The antibody Fv studied here covers a surface made of two helices, a neighboring strand and nearby loops. Its target is a heavy metal transporter from Actinomycetes, or possibly one domain of it. Every structure and outcome below is a computer's prediction, and none comes from an experiment.

Target sequence: MHTSEFVVQRMSCGGCETSVREAVSQLPGVTDVQVSAQSGRLVVTGQQPVDDAAVLAAVDAAGYRASSV

Starting antibody: VH: QVQLQESGPGLVKPSETLSLTCTVSGGSISSRLWSWIRQPPGKGLEWIGYIIVGVTPNYNPSLRSRVTISVDTSKNQFSLKLSSVTAADTAVYYCARVLVSETTSSSPFDIWGQGTMVTVSS VL: DIQMTQSPSSLSASVGDRVTITCQASQDIDDDLNWYQQKPGKAPKLLIYDADTLQTGVPSRFSGSGSGTDFTFTISSLQPEDIATYYCQQTHGGPRTFGLGTKVDIK

Here is the predicted structure of the unmutated complex.
Amino acid sequence: MHTSEFVVQRMSCGGCETSVREAVSQLPGVTDVQVSAQSGRLVVTGQQPVDDAAVLAAVDAAGYRASSV
Amino acid sequence: QVQLQESGPGLVKPSETLSLTCTVSGGSISSRLWSWIRQPPGKGLEWIGYIIVGVTPNYNPSLRSRVTISVDTSKNQFSLKLSSVTAADTAVYYCARVLVSETTSSSPFDIWGQGTMVTVSS
Amino acid sequence: DIQMTQSPSSLSASVGDRVTITCQASQDIDDDLNWYQQKPGKAPKLLIYDADTLQTGVPSRFSGSGSGTDFTFTISSLQPEDIATYYCQQTHGGPRTFGLGTKVDIK
């Protein structure tokens, strides 16, 4: 089990959380996604390490920007 | 270096489906954001949609009912299908890579294919 | 959708002139603004991203500025090889949208 943490910018509502969660959850190898609009925290869990670049791209496709912690 | 090349038929009949493929070389298609853009002759640029391997594509609402973007990781390719075409769909079609990084906020198209002209005509 | 109003639609200038192109967004887009150069028969080429950051390999005579709704692109000293159409693009929200372009010619 491998976990990666990110900060998502300009995420301020529940709809924003859903969009980010849906996009990131679809990435190959992802088993769990925790996201909070209040803190901007995004935690991605997989059976193997998830490519950080893929997470950044998925968050961008959802309309937001992320950086790794 | 990563390079992109569009391929597909240059002539499509009205009401049929336009089908194009972008081949990515010098890098993996996985873990990157890819896009299709088009440009009617003598006119400006229109974004068609985005795709990441494994994620439901994001489309321009103006085209969403007719557009499918898909990926084939085994061939390192992504594809565009546009259904029910008319003369208004005549354009140069480009594939592009979207630059996404921790230091870039504007997500530009940093690498483009050379473009392929598609004409919709009887 | 965020509309991008680009001005002028075309211009002619002499070699060595300063050229200024503007884009206005229909709403605040922070600095989520890109500039592209397209030479006749070629694909667009990224020049500037994040409103004012020069892409690697782009000559320093090109620059960008602005934030919010008003953005400016400048060629400090126009060269013959700068004949092209220039486009702005916003990526802040909704479908990515481009300005209609500015055609730059040498007189």

Numbering runs sequentially along each chain. Each mutant is built from and compared with the baseline, the best design so far, and its mutations are kept only if it improves on that design.

What happens with heavy E102D/T104S and light H92Y? Heavy E102 lies against target S67 and hydrogen bonds to target S68, heavy T104 has no lasting contact, and light H92 rests on target R10. Predicted affinity increases, and this mutant becomes the baseline. Heavy D102 and light Y92 keep the same partners, heavy S104 stays free, and heavy V100 gains contact with target A57. The shorter acid or larger ring may fit more snugly, but their effects cannot be separated.

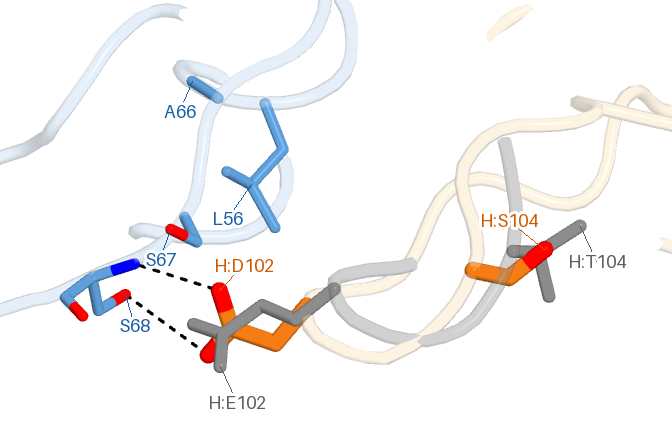
Heavy E102D/T104S near target L56, A66, S67 and S68, with old side chains in gray, new ones in orange and target residues in blue. The close-ups each come from a single predicted structure, whose polar contacts are dashed; the discussion ignores those that don't recur across predictions.

How does heavy V100K/S105D fare? In CDR-H3, V100 sits against target L56, A57 and D60, while the backbone of S105 hydrogen bonds to target R65. Predicted affinity decreases sharply. The antibody can no longer be placed reliably, so its new contacts are unknown. Although each new charge has an opposite one nearby, a long lysine may be a poor match for valine's partly nonpolar site.

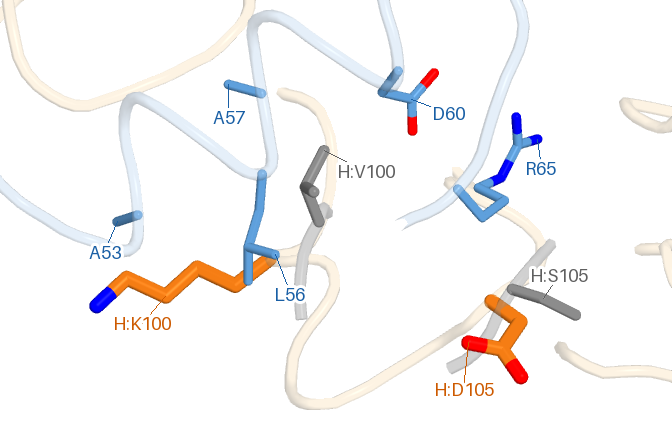
Heavy V100K/S105D laid onto the earlier pose, near target L56, A57, D60 and R65.

What does heavy S31A/R32I/I52K do? Heavy S31 hydrogen bonds to target D51 and touches A54, heavy R32 grazes target A53 and A57, and heavy I52 lies on target A54 and A57. The result is a large decrease in predicted affinity, with no dependable binding position. Alanine lacks the hydroxyl for D51, and lysine would bring a charge onto nonpolar alanines. Either could be costly.

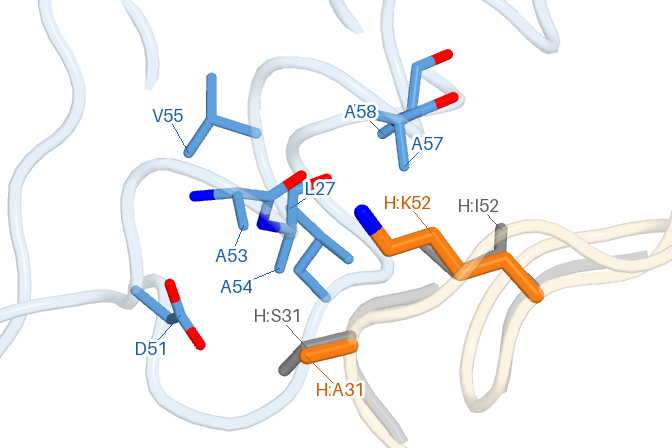
Heavy S31A/I52K laid onto the earlier pose, near target L27, D51, A54, A57 and A58.

What follows from heavy S107E with light Y92W? Heavy S107 hydrogen bonds to both D60 and R65 of the target, and light Y92 leans on target R10. Predicted affinity decreases greatly, and the arrangement of the complex becomes uncertain. Glutamate might attract R65, but D60 would probably repel it. The bulkier tryptophan may also contribute.

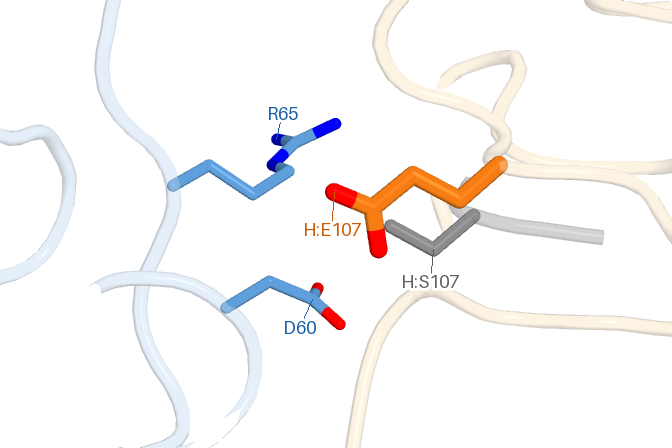
Heavy S107E beside target D60 and R65.

How does heavy D102F/S107H with light T91S compare? Heavy D102 touches target S67 and hydrogen bonds to S68, heavy S107 bridges target D60 and R65, and light T91 bonds to target R65 through backbone and side chain. Predicted affinity is essentially unchanged, so the baseline stays. Heavy F102 trades its hydrogen bonds for packing against target D52, L56 and S68. Heavy H107 keeps both bonds and adds packing, while light S91 keeps only the backbone bond. Heavy S105 gains contact with target R65, and heavy V100 loses target D60. Gains and losses may cancel.

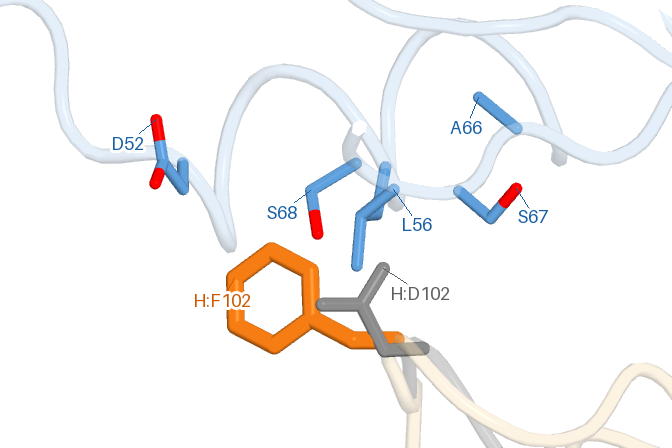
Heavy D102F near target D52, L56, S67 and S68.

What comes of heavy S107D with light R96K? Heavy S107 links target D60 and R65, and light R96 forms a salt bridge with that D60 while lying near the like charge of R65. Here predicted affinity decreases, and no trustworthy pose emerges. An acid next to D60 is again a plausible cause, since the histidine mutant was tolerated. Lysine may also replace arginine's broad charged group imperfectly.

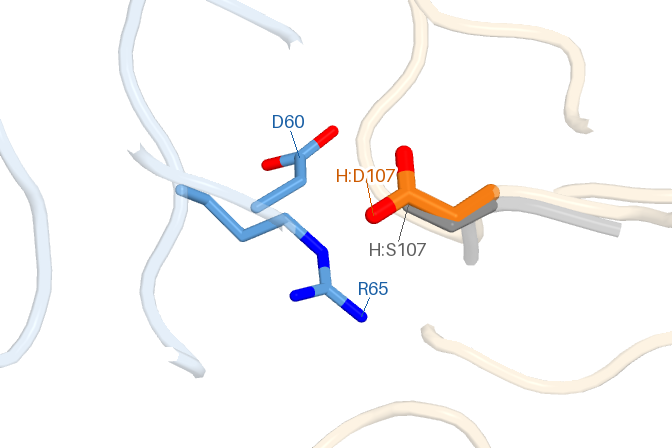
Heavy S107D beside target D60 and R65.

What about heavy D102E/S105L with light Y92H? Heavy D102 hydrogen bonds to target S68, the heavy S105 backbone bonds to target R65, and light Y92 touches target R10. Predicted affinity decreases steeply, leaving the binding position unresolved. Two of these mutations restore residues that the starting design accommodated. That casts suspicion on the leucine, which may be too bulky beside R65.

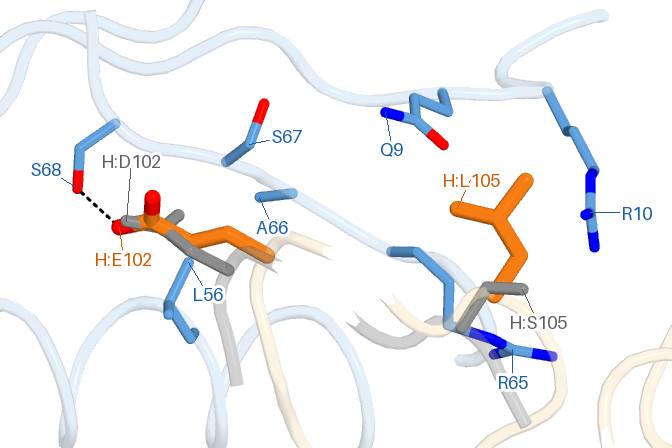
Heavy D102E/S105L near target R10, R65, S67 and S68.

What is the effect of heavy S31F/V55W? Heavy S31 hydrogen bonds to target D51, and heavy V55 in CDR-H2 nestles among target A23, Q26 and L27. There is a large decrease in predicted affinity, and the complex cannot be modelled with confidence. Phenylalanine cannot replace the hydroxyl's bond, and tryptophan probably needs more room than the helix surface offers.

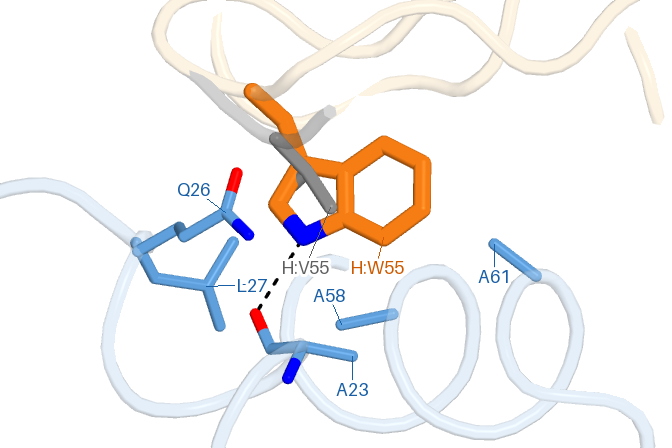
Heavy V55W near target A23, Q26 and L27.

How does heavy S105T with light T91S turn out? Both old residues hydrogen bond to target R65, heavy S105 through its backbone and light T91 through backbone and side chain. Predicted affinity increases greatly, making this the new baseline. Both backbone bonds survive, light S91 gives up the side-chain bond, and heavy T105 now presses against R65. Adding a methyl group at one position and removing one at the other may seat the arginine better. Neither mutation is tested alone.

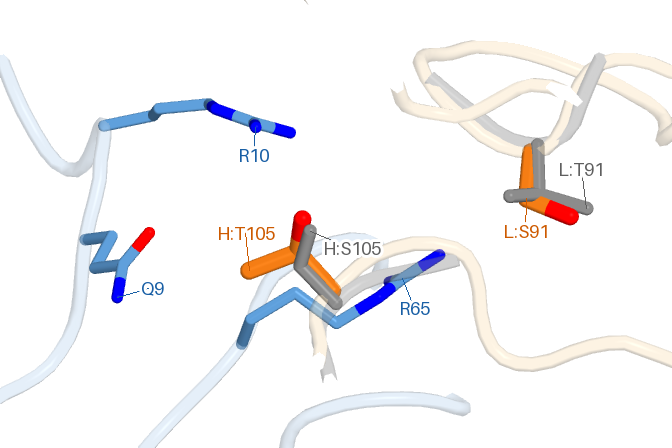
Heavy S105T and light T91S near target Q9, R10 and R65.

What happens with heavy T105Y and light D30I/S91K? Heavy T105 and light S91 hold target R65 through their backbones, and light D30 forms a salt bridge with target R10. Predicted affinity decreases markedly. Heavy Y105 keeps its contacts, but light I30 only brushes R10. Light K91 abandons R65 for target D60 and the Y64 backbone, approaching the positive R10 as it does so. Light R96 is no longer close to R65, and heavy D102 loses a bond to target S68. The new salt bridge to D60 apparently cannot offset this disturbance.

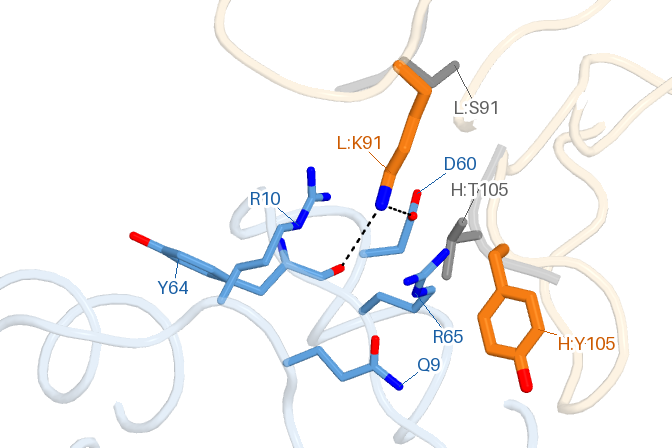
Heavy T105Y and light S91K near target R10, D60, Y64 and R65.

Where does heavy I52T/V55A/T105H lead? Heavy I52 covers target A57 and A58, heavy V55 meets target A23, Q26 and L27, and heavy T105 lies along target R65. A large decrease in predicted affinity follows, with no reliable placement. Threonine and alanine both offer less nonpolar surface to the helices, which may loosen the fit, and histidine could crowd R65.

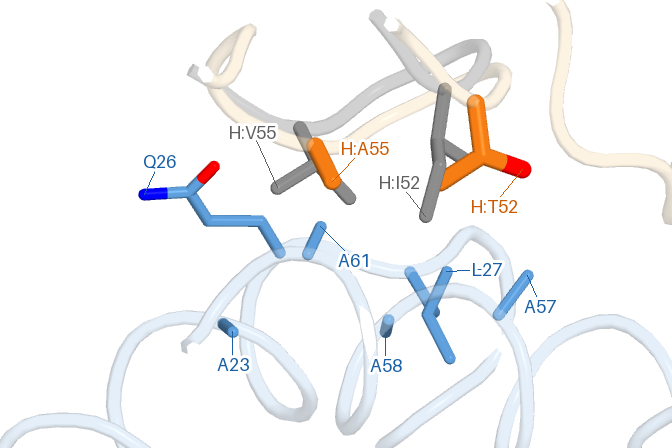
Heavy I52T/V55A near target A23, Q26, L27, A57 and A58.

What does heavy R32Q/Y50L bring? Heavy R32 only skims target A53 and A57, while heavy Y50 rests on target A61. Predicted affinity increases, and both mutations join the baseline. Heavy Q32 has no persistent contact, and heavy L50 still touches A61. Light Y92 gains a backbone hydrogen bond to target R10, while light D30 and D32 lose their salt bridges to it. Leucine may suit the small alanine better, but the contacts do not clearly explain the gain.

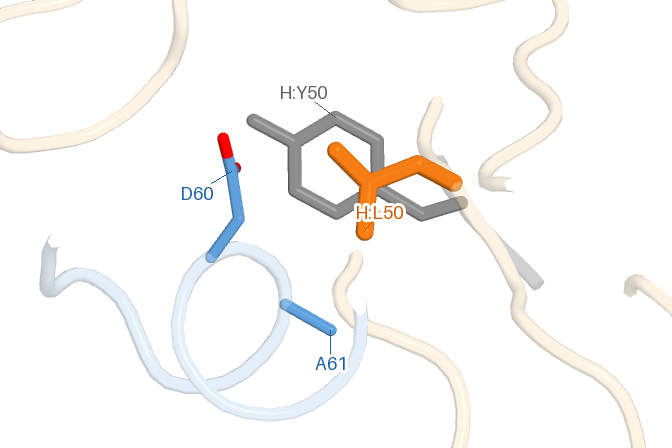
Heavy Y50L near target D60 and A61.

How does heavy I52L/V55Y perform? Heavy I52 now touches target L27, A54 and A57, and heavy V55 sits by target A23, Q26 and L27. Predicted affinity decreases substantially, and the pose is left in doubt. Both new residues have ample nonpolar surface, so shape is the likelier issue. Leucine branches differently from isoleucine, and tyrosine is much larger than valine.

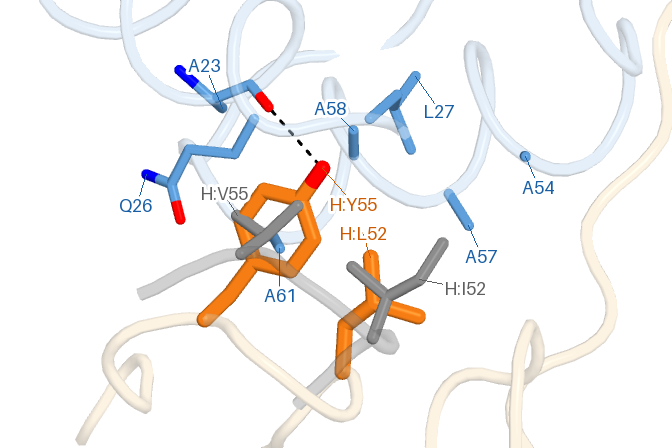
Heavy I52L/V55Y near target A23, Q26, L27, A54 and A57.

What results from heavy L50I/S101D? Heavy L50 contacts target A61, and heavy S101 lightly touches target L56 and A66. Predicted affinity decreases by a wide margin. Heavy I50 still meets A61, and heavy D101 grazes only L56. Heavy V100 loses target A57, and heavy D102 loses a bond to target S68. A second acid directly beside D102 may unsettle CDR-H3, though the isoleucine could share responsibility.

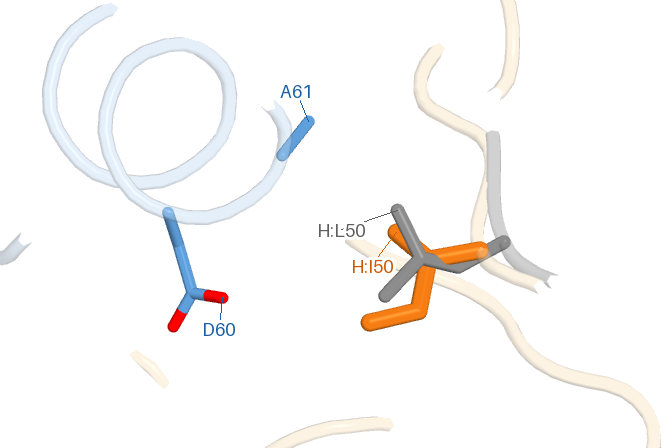
Heavy L50I near target D60 and A61.

What happens when heavy L50K joins light R96M? Heavy L50 lies on target A61, and light R96 pairs with target D60, close to R65. Predicted affinity decreases strongly. Heavy K50 keeps the A61 contact and takes over D60, with a salt bridge and a hydrogen bond to its backbone, but also lies near R65. Light M96 makes no stable contact. A positive charge supplied from this direction seems a poor substitute for the arginine.

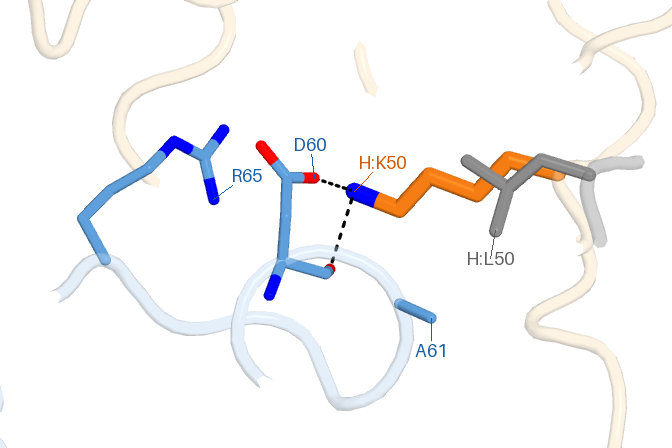
Heavy L50K near target D60, A61 and R65.

How does heavy S31G/V55F do? Heavy S31 hydrogen bonds to target D51 and touches A54, and heavy V55 fits against target A23, Q26 and L27. Predicted affinity decreases heavily, with no settled position for the antibody. Glycine removes the hydroxyl and adds flexibility, while phenylalanine may crowd the valine's site, as suspected for the other aromatic rings.

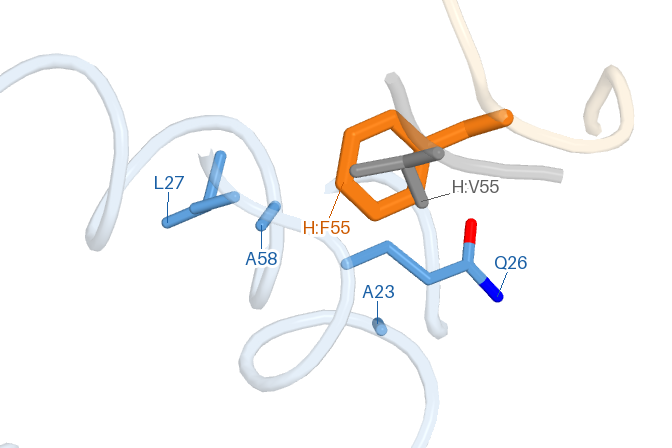
Heavy V55F near target A23, Q26 and L27.

The best design overall carries heavy R32Q/Y50L/E102D/T104S/S105T and light T91S/H92Y. Its predicted affinity is far above that of the starting design, and its interface is modelled with confidence.

Final antibody: VH: QVQLQESGPGLVKPSETLSLTCTVSGGSISSQLWSWIRQPPGKGLEWIGLIIVGVTPNYNPSLRSRVTISVDTSKNQFSLKLSSVTAADTAVYYCARVLVSDTSTSSPFDIWGQGTMVTVSS VL: DIQMTQSPSSLSASVGDRVTITCQASQDIDDDLNWYQQKPGKAPKLLIYDADTLQTGVPSRFSGSGSGTDFTFTISSLQPEDIATYYCQQSYGGPRTFGLGTKVDIK

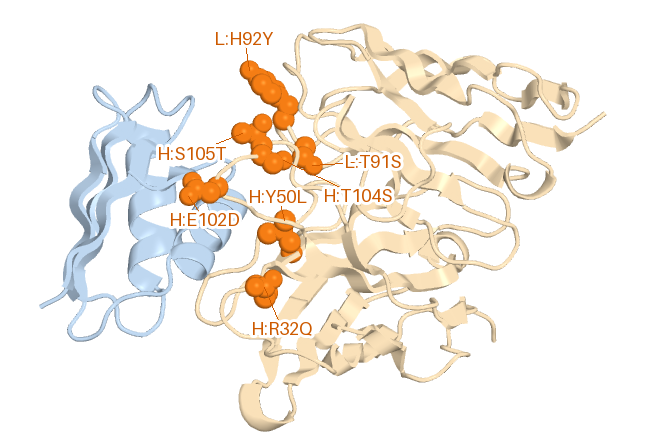
The whole final complex, with the target in pale blue, the antibody in pale orange and side chains that differ from the start as orange spheres.

Because mutations always come in groups, preferences at single positions are inferences. On the target's helices, the predictions favor aliphatic side chains of closely matched size: heavy L50 on A61, heavy I52 on L27, A54 and A57, heavy V55 on A23, Q26 and L27, and heavy V100 on L56 and A57. Hydrogen bonds border this patch, from heavy S31 to target D51, heavy T56 to target Q26, heavy N58 to the target A61 backbone and heavy D102 to target S68.

Around target D60 and R65, the predictions favor light R96 for the salt bridge, an uncharged hydrogen-bonding residue at heavy 107, and the small pair of heavy T105 and light S91. At target R10 they favor packing and a backbone bond from light Y92, while salt bridges appear dispensable. They weigh against acids at heavy 107, aromatic rings or alanine at heavy 55, bulky or acidic residues at heavy 105, loss of the hydroxyl at heavy 31, and lysines introduced into the interface, even where an acidic partner is within reach.